# Editing a helical minibinder against a Maricaulis UPF0235 protein

An arginine on a surface loop offers a binder both a positive charge to pair with and a long side chain to lie against. It belongs to the target, the UPF0235 protein JJ873_06270 from Maricaulis sp., at a site formed mostly by loops.

Target sequence: MFETGSGQLDVRVRVTPKSAADSVEGLHVGADGKSALALRVRALPDKGKANKAVIALFADWARCAKRDIDVVRGATARIKTLRVSGSADQLTRIRQQLEALTHER

Starting design, a minibinder of 92 residues: SKFKLYKIYFKSMKGLEEAKKEGKSVKELEKFIENATYAMIQEIFKLGISLDGFYDIQDPFQSAYENAQSKEEKIEAFRNFLNQFRNFIQRQ

Structure prediction before any mutation:
């Protein structure tokens, strides 16, 4: 679901566009066994609109700035990779928030 | 109509062969694929066709493309995707 680098965190997301609401849905496990953070966005699968909505939704959920998030893979795909830049402390907090989804009580 | 989807398919296949022949970089290839894919999605959406079937053929392509170990393997992954896109059009 995510990979850590120096000053960055890469997060796999699975995006369902044209939904009734913008929401974080938890984990999705694909046919290839790989997990991704499931996101629903109201935006249409229009060039740029869906990616902008994905960035905004993740930024709000992770409590980080939109400008610190890039779509680095899968711009035209439903499986995307978001690259989050930040301080070590901020990225550790975000990683823990993602890990909490895998350890739901 | 389906005619526009077939036009996108043929233009994309021709463009892929030209990119291979001209020796385009991986970065240039990725930009070409991105533009072709947006054209497909825009036209599918315009026609009111569900994108579910398109994403079903795109997911394996994305995996194959990301796992490819050479530019030639990336080209073959996209060629296979284009063949599946033609089949997708036929099913509509």
């Amino acid at each position: 679901m995510f990979e850590t680098g120096s000053g960055q965190l890469d997060v796999r997301v699975r995006v369902t566009p044209k939904s009734a609401a913008d929401s974080v849905e938890g984990l999705h496990v694909g046919a290839d066994g790989k997990s991704a953070l499931a996101l629903r966005v109201r935006a249409l699968p229009d060039k740029g609109k869906a990616n902008k909505a994905v960035i905004a939704l993740f930024a709000d959920w992770a409590r980080c700035a939109k400008r610190d998030i890039d779509v680095v893979r899968g711009a035209t795909a439903r499986i995307k990779t978001l690259r989050v830049s930040g301080s070590a402390d901020q990225l550790t907090r975000i990683r823990q928030q993602l890990e909490a989804l895998t350890h739901e009580r | 109509s389906k005619f526009k989807l077939y036009k996108i398919y043929f233009k994309s296949m021709k463009g892929l062969e030209e990119a291979k022949k001209e020796g385009k970089s991986v970065k240039e290839l990725e930009k070409f694929i991105e533009n072709a894919t947006y054209a497909m999605i825009q036209e599918i959406f315009k026609l009111g066709i569900s994108l579910d079937g398109f994403y079903d053929i795109q997911d394996p392509f994305q995996s194959a493309y990301e796992n490819a170990q050479s530019k030639e393997e990336k080209i073959e992954a996209f060629r296979n995707f284009l063949n599946q896109f033609r089949n997708f059009i036929q099913r509509q």

All structures here are computed, and every effect on binding reflects how a prediction model rates the interface, with nothing measured experimentally.

The starting binder meets the target with its second and third helices. From helix 2, Thr37, Tyr38, Ile41 and Phe45 cover a surface that includes the target's Pro45, Lys47 and Thr76. From helix 3, Tyr55, Asp56 and Asp59 surround the target's loop arginine, Arg78, while Leu51 touches its Pro45 and Gln58 and Gln62 hydrogen bond to its backbone. Each candidate is made from the best design so far and compared with it.

## Threonine 37 to leucine and isoleucine 41 to arginine

Changing threonine 37 to leucine and isoleucine 41 to arginine makes the modelled interaction far weaker. In the starting design, both helix 2 residues rest against the target's Thr76, and Ile41 also meets its Pro45. The candidate cannot be placed reliably on the target, so its new contacts are unknown. A long, charged arginine plausibly fits poorly where a compact hydrocarbon meets a proline ring, but the paired edits leave each one's share uncertain. Neither is kept.

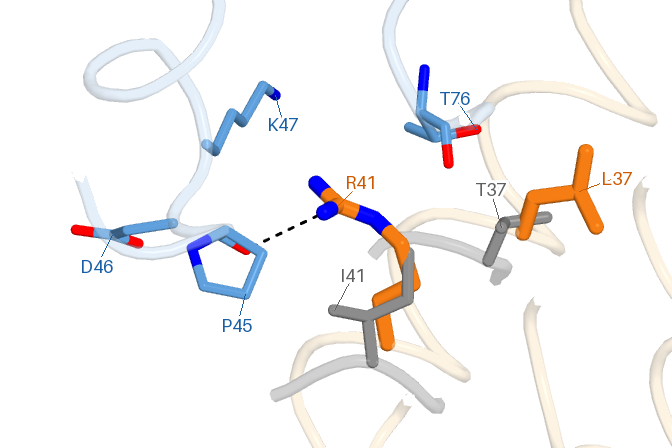
Isoleucine 41 to arginine and threonine 37 to leucine, with old side chains in gray, new ones in orange, and the target's Pro45, Asp46, Lys47 and Thr76 in blue. Each close-up shows one of several predicted models, with close polar atoms joined by dashes; the text counts only contacts that most of the models share.

## Isoleucine 41 to proline

The edit of isoleucine 41 to proline is strongly disfavored by the calculation. The isoleucine spans the target's Pro45 and Thr76, whereas the proline candidate has no dependable bound arrangement. Proline has a shorter reach and lacks the backbone amide hydrogen that a helix uses for hydrogen bonding, so it may both remove packing and distort helix 2. Ile41 stays.

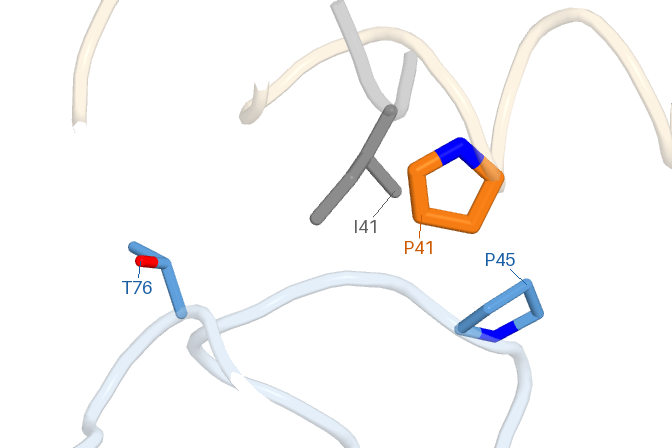
Isoleucine 41 to proline, beside the target's Pro45 and Thr76.

## Glutamine 58 to asparagine

Predicted affinity is lower after changing glutamine 58 to asparagine in helix 3. The glutamine hydrogen bonds to the backbone of the target's Thr76 and lies against its Ala77. Asparagine, one methylene shorter, keeps the bond but loses the packing.

Nearby, the binder's Gln62 gives up its hydrogen bond to the backbone of the target's Ile79 and settles against Ala77 instead. A new salt bridge from the binder's Glu34 to the target's Lys47 does not make up the difference. Glutamine's length appears to suit this stretch of backbone, and Gln58 is retained.

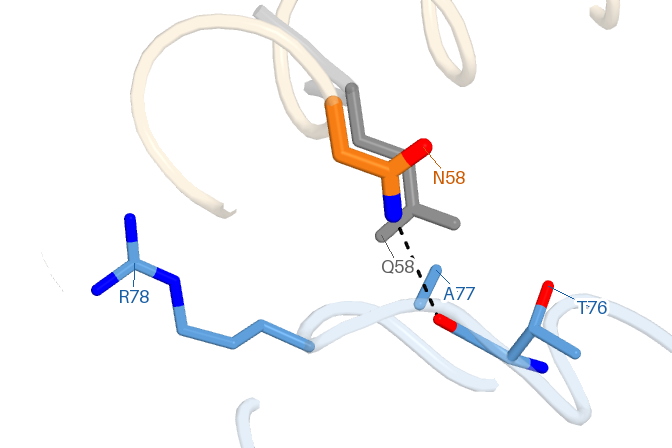
Glutamine 58 to asparagine, with the target's Thr76, Ala77 and Arg78.

## Tyrosine 38 to arginine

Changing tyrosine 38 to arginine is predicted to be harmless, though it brings no gain. The tyrosine, in helix 2, lies against the target's Lys47 and Thr76 and hydrogen bonds to the backbone of its Ala75. Arginine keeps only the Thr76 contact, while the binder's Thr37 gains a hydrogen bond to that same residue. The new bond may offset the losses, or the ring may contribute little overall. The edit is not carried forward.

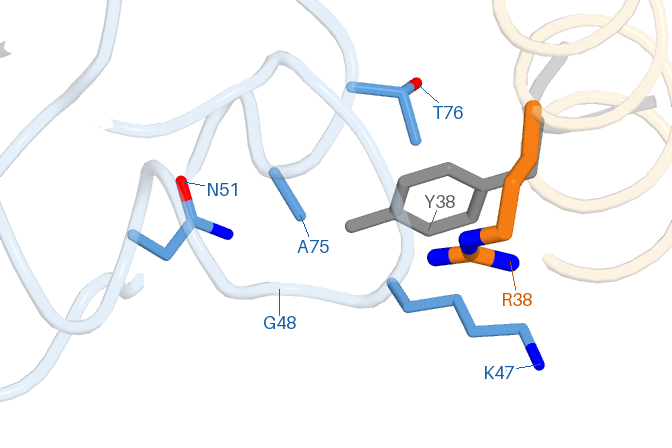
Tyrosine 38 to arginine, near the target's Lys47, Ala75 and Thr76.

## Tyrosine 38 to leucine

With the edit of tyrosine 38 to leucine, predicted affinity stays about the same. Leucine preserves the contact with the target's Lys47 and loses those with Ala75 and Thr76. The binder's Thr37 again hydrogen bonds to Thr76, and its Glu34 pairs with Lys47. Tolerance of both a charged and an aliphatic replacement suggests that position 38 does not need an aromatic ring. The starting design remains the best so far.

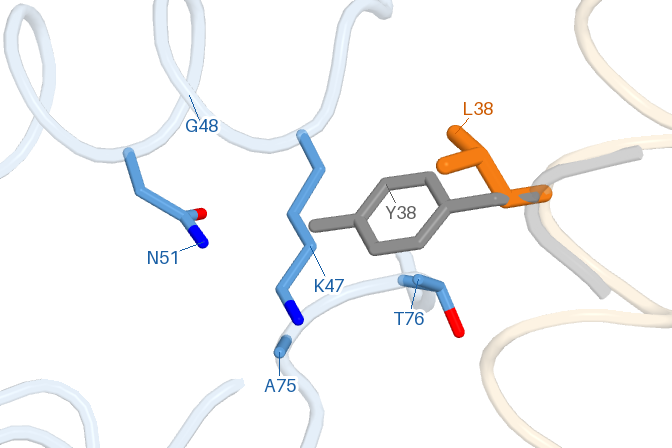
Tyrosine 38 to leucine, shown with the target's Lys47, Ala75 and Thr76.

## Glutamate 34 to valine

The candidate changing glutamate 34 to valine outperforms the starting design in silico. The glutamate, in helix 2, only grazes the target's Ala75 and Thr76, whereas valine sits against Thr76. A short, branched hydrocarbon probably matches the methyl group of that threonine better than a flexible, charged side chain does. Val34 is carried forward in the new best design so far.

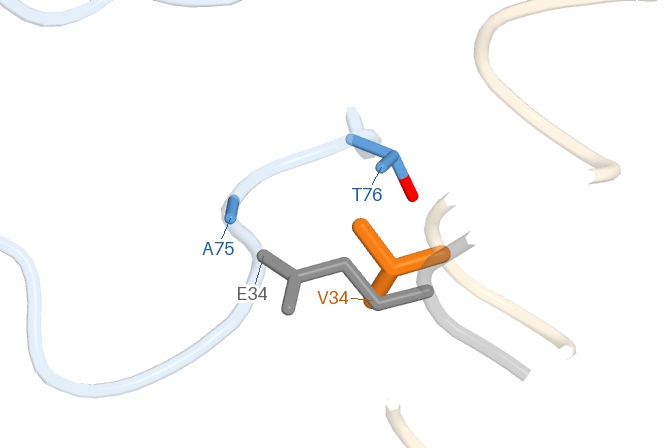
Glutamate 34 to valine, next to the target's Ala75 and Thr76.

## Threonine 37 to leucine

Made alone in the Val34 design, the edit of threonine 37 to leucine weakens the modelled interaction. Both side chains touch the target's Thr76, so the contacts do not explain the decline. Leucine may be too bulky here, and it lacks the hydroxyl that lets Thr37 hydrogen bond in some other candidates. The binder keeps Thr37.

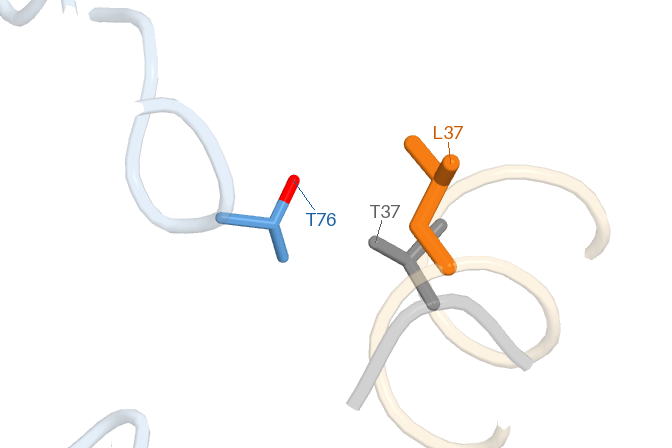
Threonine 37 to leucine, beside the target's Thr76.

## Phenylalanine 45 to tyrosine

The calculation is essentially indifferent to changing phenylalanine 45 to tyrosine. Either ring reaches from helix 2 to the target's Lys18 and Leu44. The added hydroxyl finds no hydrogen bonding partner on the target, which is consistent with the neutral outcome. The tyrosine is not adopted.

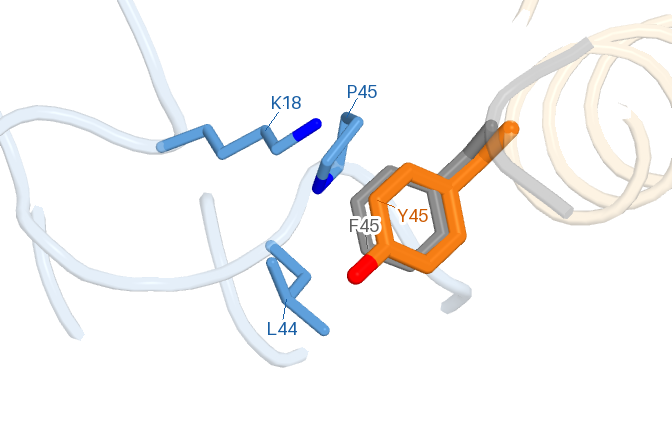
Phenylalanine 45 to tyrosine in the binder, with the target's Lys18, Leu44 and Pro45.

## Leucine 51 to methionine and glutamine 58 to leucine

Together, leucine 51 to methionine and glutamine 58 to leucine are predicted to be very harmful. Before these helix 3 edits, Leu51 rests on the target's Pro45, and Gln58 hydrogen bonds to both the backbone and side chain of its Thr76 while touching Ala77. Afterwards, the prediction yields no trustworthy complex.

Leucine cannot supply the glutamine's hydrogen bonds, and the earlier asparagine result also marks position 58 as sensitive. The methionine is never tested alone, however, and may share responsibility. Both edits are discarded.

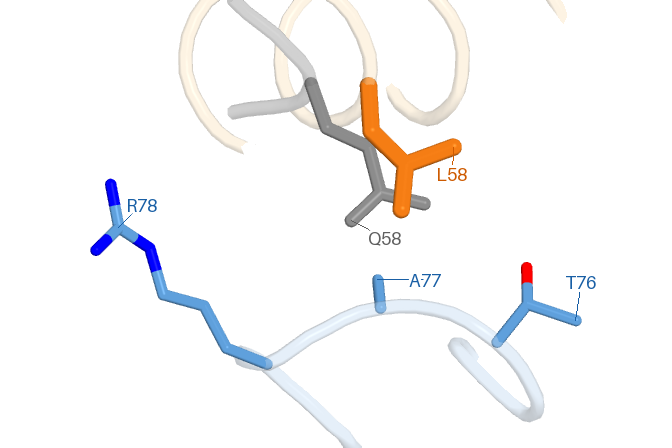
Glutamine 58 to leucine, alongside the target's Thr76, Ala77 and Arg78.

## Isoleucine 41 to proline in the Val34 design

With Val34 present, changing isoleucine 41 to proline gives far lower predicted affinity. Here the isoleucine lies against the target's Pro45, and its replacement again leaves the binder's position uncertain. The packing added at position 34 apparently cannot compensate for a proline in this helix, and the edit is dropped.

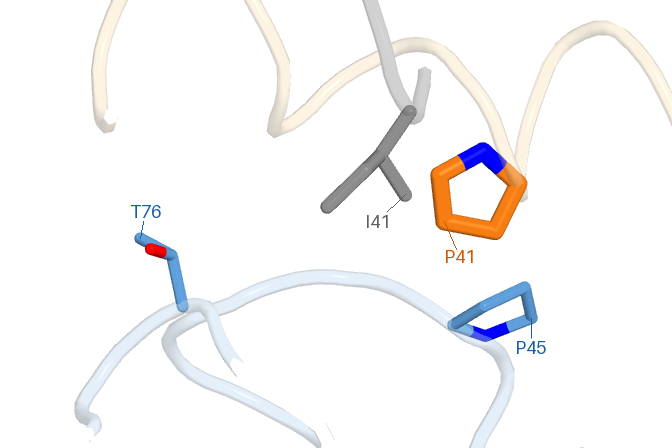
Isoleucine 41 to proline, with the target's Pro45 and Thr76 drawn nearby.

## Isoleucine 89 to valine

Changing isoleucine 89 to valine leaves the modelled interaction about as strong as before. The position is in helix 4, and neither side chain makes lasting contact with the target. Removing one carbon away from the interface would be expected to matter little. The best design so far keeps Ile89.

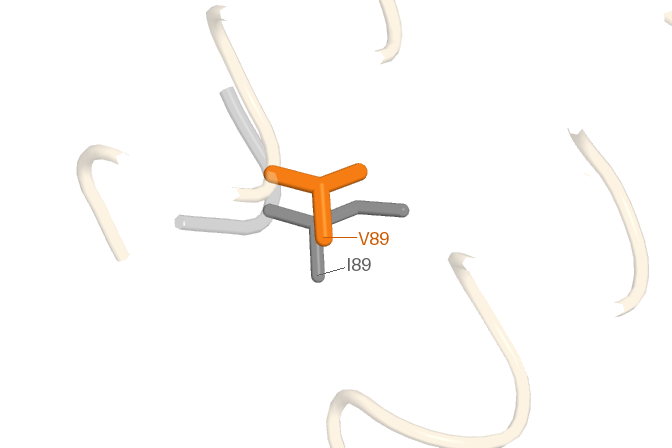
Isoleucine 89 to valine, with no target residue close enough to be drawn.

## Tyrosine 38 to alanine and aspartate 52 to glutamate

The combination of tyrosine 38 to alanine and aspartate 52 to glutamate is favored by the calculation. Alanine only brushes the target's Lys47 and Thr76 and loses the tyrosine's hydrogen bond to the Ala75 backbone. In helix 3, Asp52 has no consistent partner on the target, but the longer Glu52 forms a salt bridge with Arg78.

Other binder residues adjust. Thr37 trades packing against the target's Thr76 for a hydrogen bond to it, Gln58 loses its bond to the Thr76 side chain, and Gln62 gains packing against the target's Ile79. The new salt bridge is an attractive explanation, but removing the large ring could also let the helices settle differently, and no candidate separates the two effects. Ala38 and Glu52 both join Val34 in the best design so far.

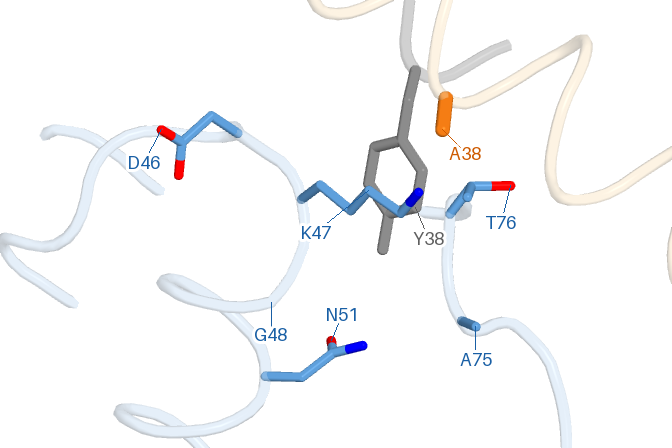
Tyrosine 38 to alanine, near the target's Asp46, Lys47, Ala75 and Thr76.

## Phenylalanine 45 to tyrosine and arginine 91 to asparagine

The candidate combining phenylalanine 45 to tyrosine with arginine 91 to asparagine roughly matches the best design so far in silico. Both rings lie against the target's Lys18, Leu44 and Pro45, while position 91, in helix 4, has no persistent target contact in either form. This agrees with the earlier neutral result for Tyr45 alone. Neither edit is retained.

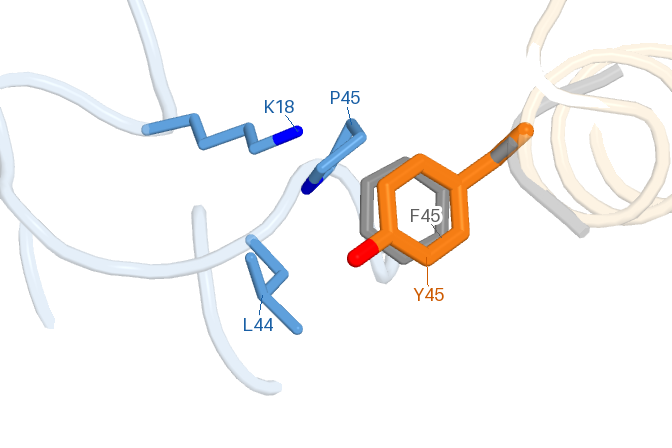
Phenylalanine 45 to tyrosine in the binder, beside the target's Lys18, Leu44 and Pro45.

## Isoleucine 41 to proline in the Val34, Ala38 and Glu52 design

Changing isoleucine 41 to proline in this design produces a candidate that underperforms by a wide margin in silico. The isoleucine rests against the target's Thr76, whereas proline makes only glancing contact with Pro45 and Thr76. The same large penalty across three backgrounds supports the inference that this position needs nonpolar reach, a regular helix, or both. Ile41 is kept.

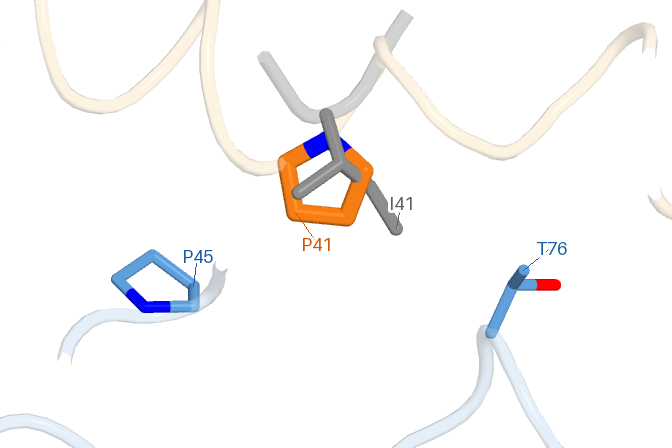
Isoleucine 41 to proline, shown against the target's Pro45 and Thr76.

## Phenylalanine 45 to leucine

The modelled interaction gets stronger on changing phenylalanine 45 to leucine. The ring touches the target's Lys18, Leu44 and Pro45, and leucine retains only Pro45. Elsewhere, however, the binder's Gln42 gains a hydrogen bond to the target's Asp46, and its Tyr55 comes to rest on the target's Pro17.

A smaller side chain may let neighboring parts of both helices fit more closely, which would also explain why the similarly bulky tyrosine offers no gain. An edit can thus shed contacts of its own and still improve the predicted interface. Leu45 is carried forward.

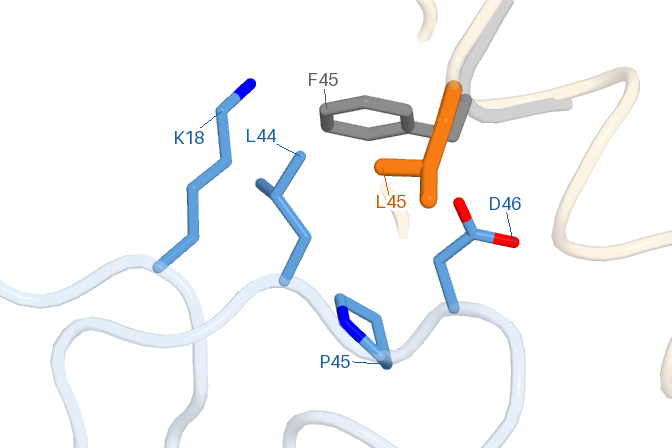
Phenylalanine 45 to leucine in the binder, with the target's Lys18, Leu44, Pro45 and Asp46.

## Tyrosine 55 to serine

Predicted affinity is far lower with the edit of tyrosine 55 to serine. The tyrosine extends from helix 3 to lie against the target's Pro17 and Arg78, and without it no reliable binding arrangement emerges. An aromatic ring offers a broad face to both proline and arginine, and serine is probably too small to replace it despite also bearing a hydroxyl. Tyr55 stays.

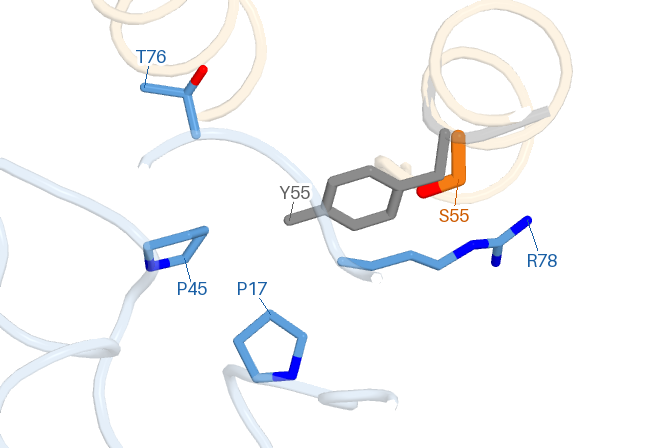
Tyrosine 55 to serine, with the candidate laid onto the earlier design's pose near the target's Pro17, Pro45, Thr76 and Arg78.

## The combined edits

The best design overall carries glutamate 34 to valine, tyrosine 38 to alanine, phenylalanine 45 to leucine and aspartate 52 to glutamate. It far outperforms the starting design in silico, and its interface is predicted with confidence.

Final sequence: SKFKLYKIYFKSMKGLEEAKKEGKSVKELEKFIVNATAAMIQEILKLGISLEGFYDIQDPFQSAYENAQSKEEKIEAFRNFLNQFRNFIQRQ

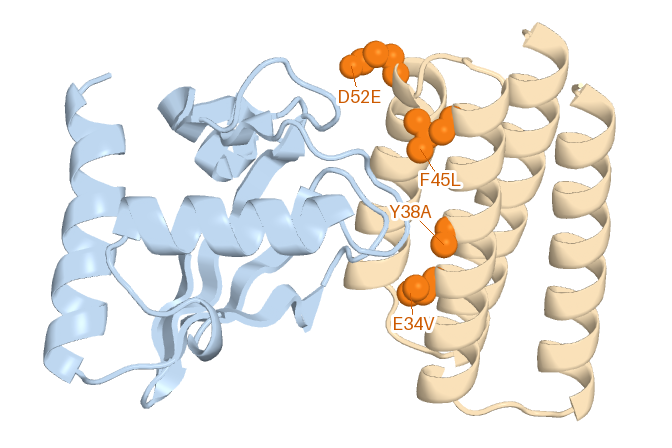
The whole final complex, with the target in pale blue, the binder in pale orange, and side chains that differ from the start as orange spheres.

## What this target wants from a binder

Around the target's Arg78, the predictions favor acidic side chains together with an aromatic ring. The binder's Glu52, Asp56 and Asp59 form the salt bridges, although the aspartates are never varied and Glu52 is tested only alongside Ala38. Tyr55 lies against both that arginine and the target's Pro17. Along the neighboring target backbone, long amide side chains supply hydrogen bonds, from Gln58 to Thr76 and from the unvaried Gln62 to Ile79.

Over the target's Pro45 and Thr76, the favored binder surface is aliphatic and moderate in size, built from Ile41, Leu45 and Leu51. Thr37 and Gln42 add hydrogen bonds to the target's Thr76 and Asp46, respectively. Valine is preferred to glutamate at binder position 34, though its contact with Thr76 is not a steady feature of the final interface. Position 38 accepts varied side chains, and the helix 4 edits make no evident difference.

The predictions argue against proline at binder position 41, leucine at 37, a shorter amide at 58 and serine in place of the ring at 55. Arginine at 41, methionine at 51 and leucine at 58 also warrant caution, although each appears only within a strongly disfavored pair.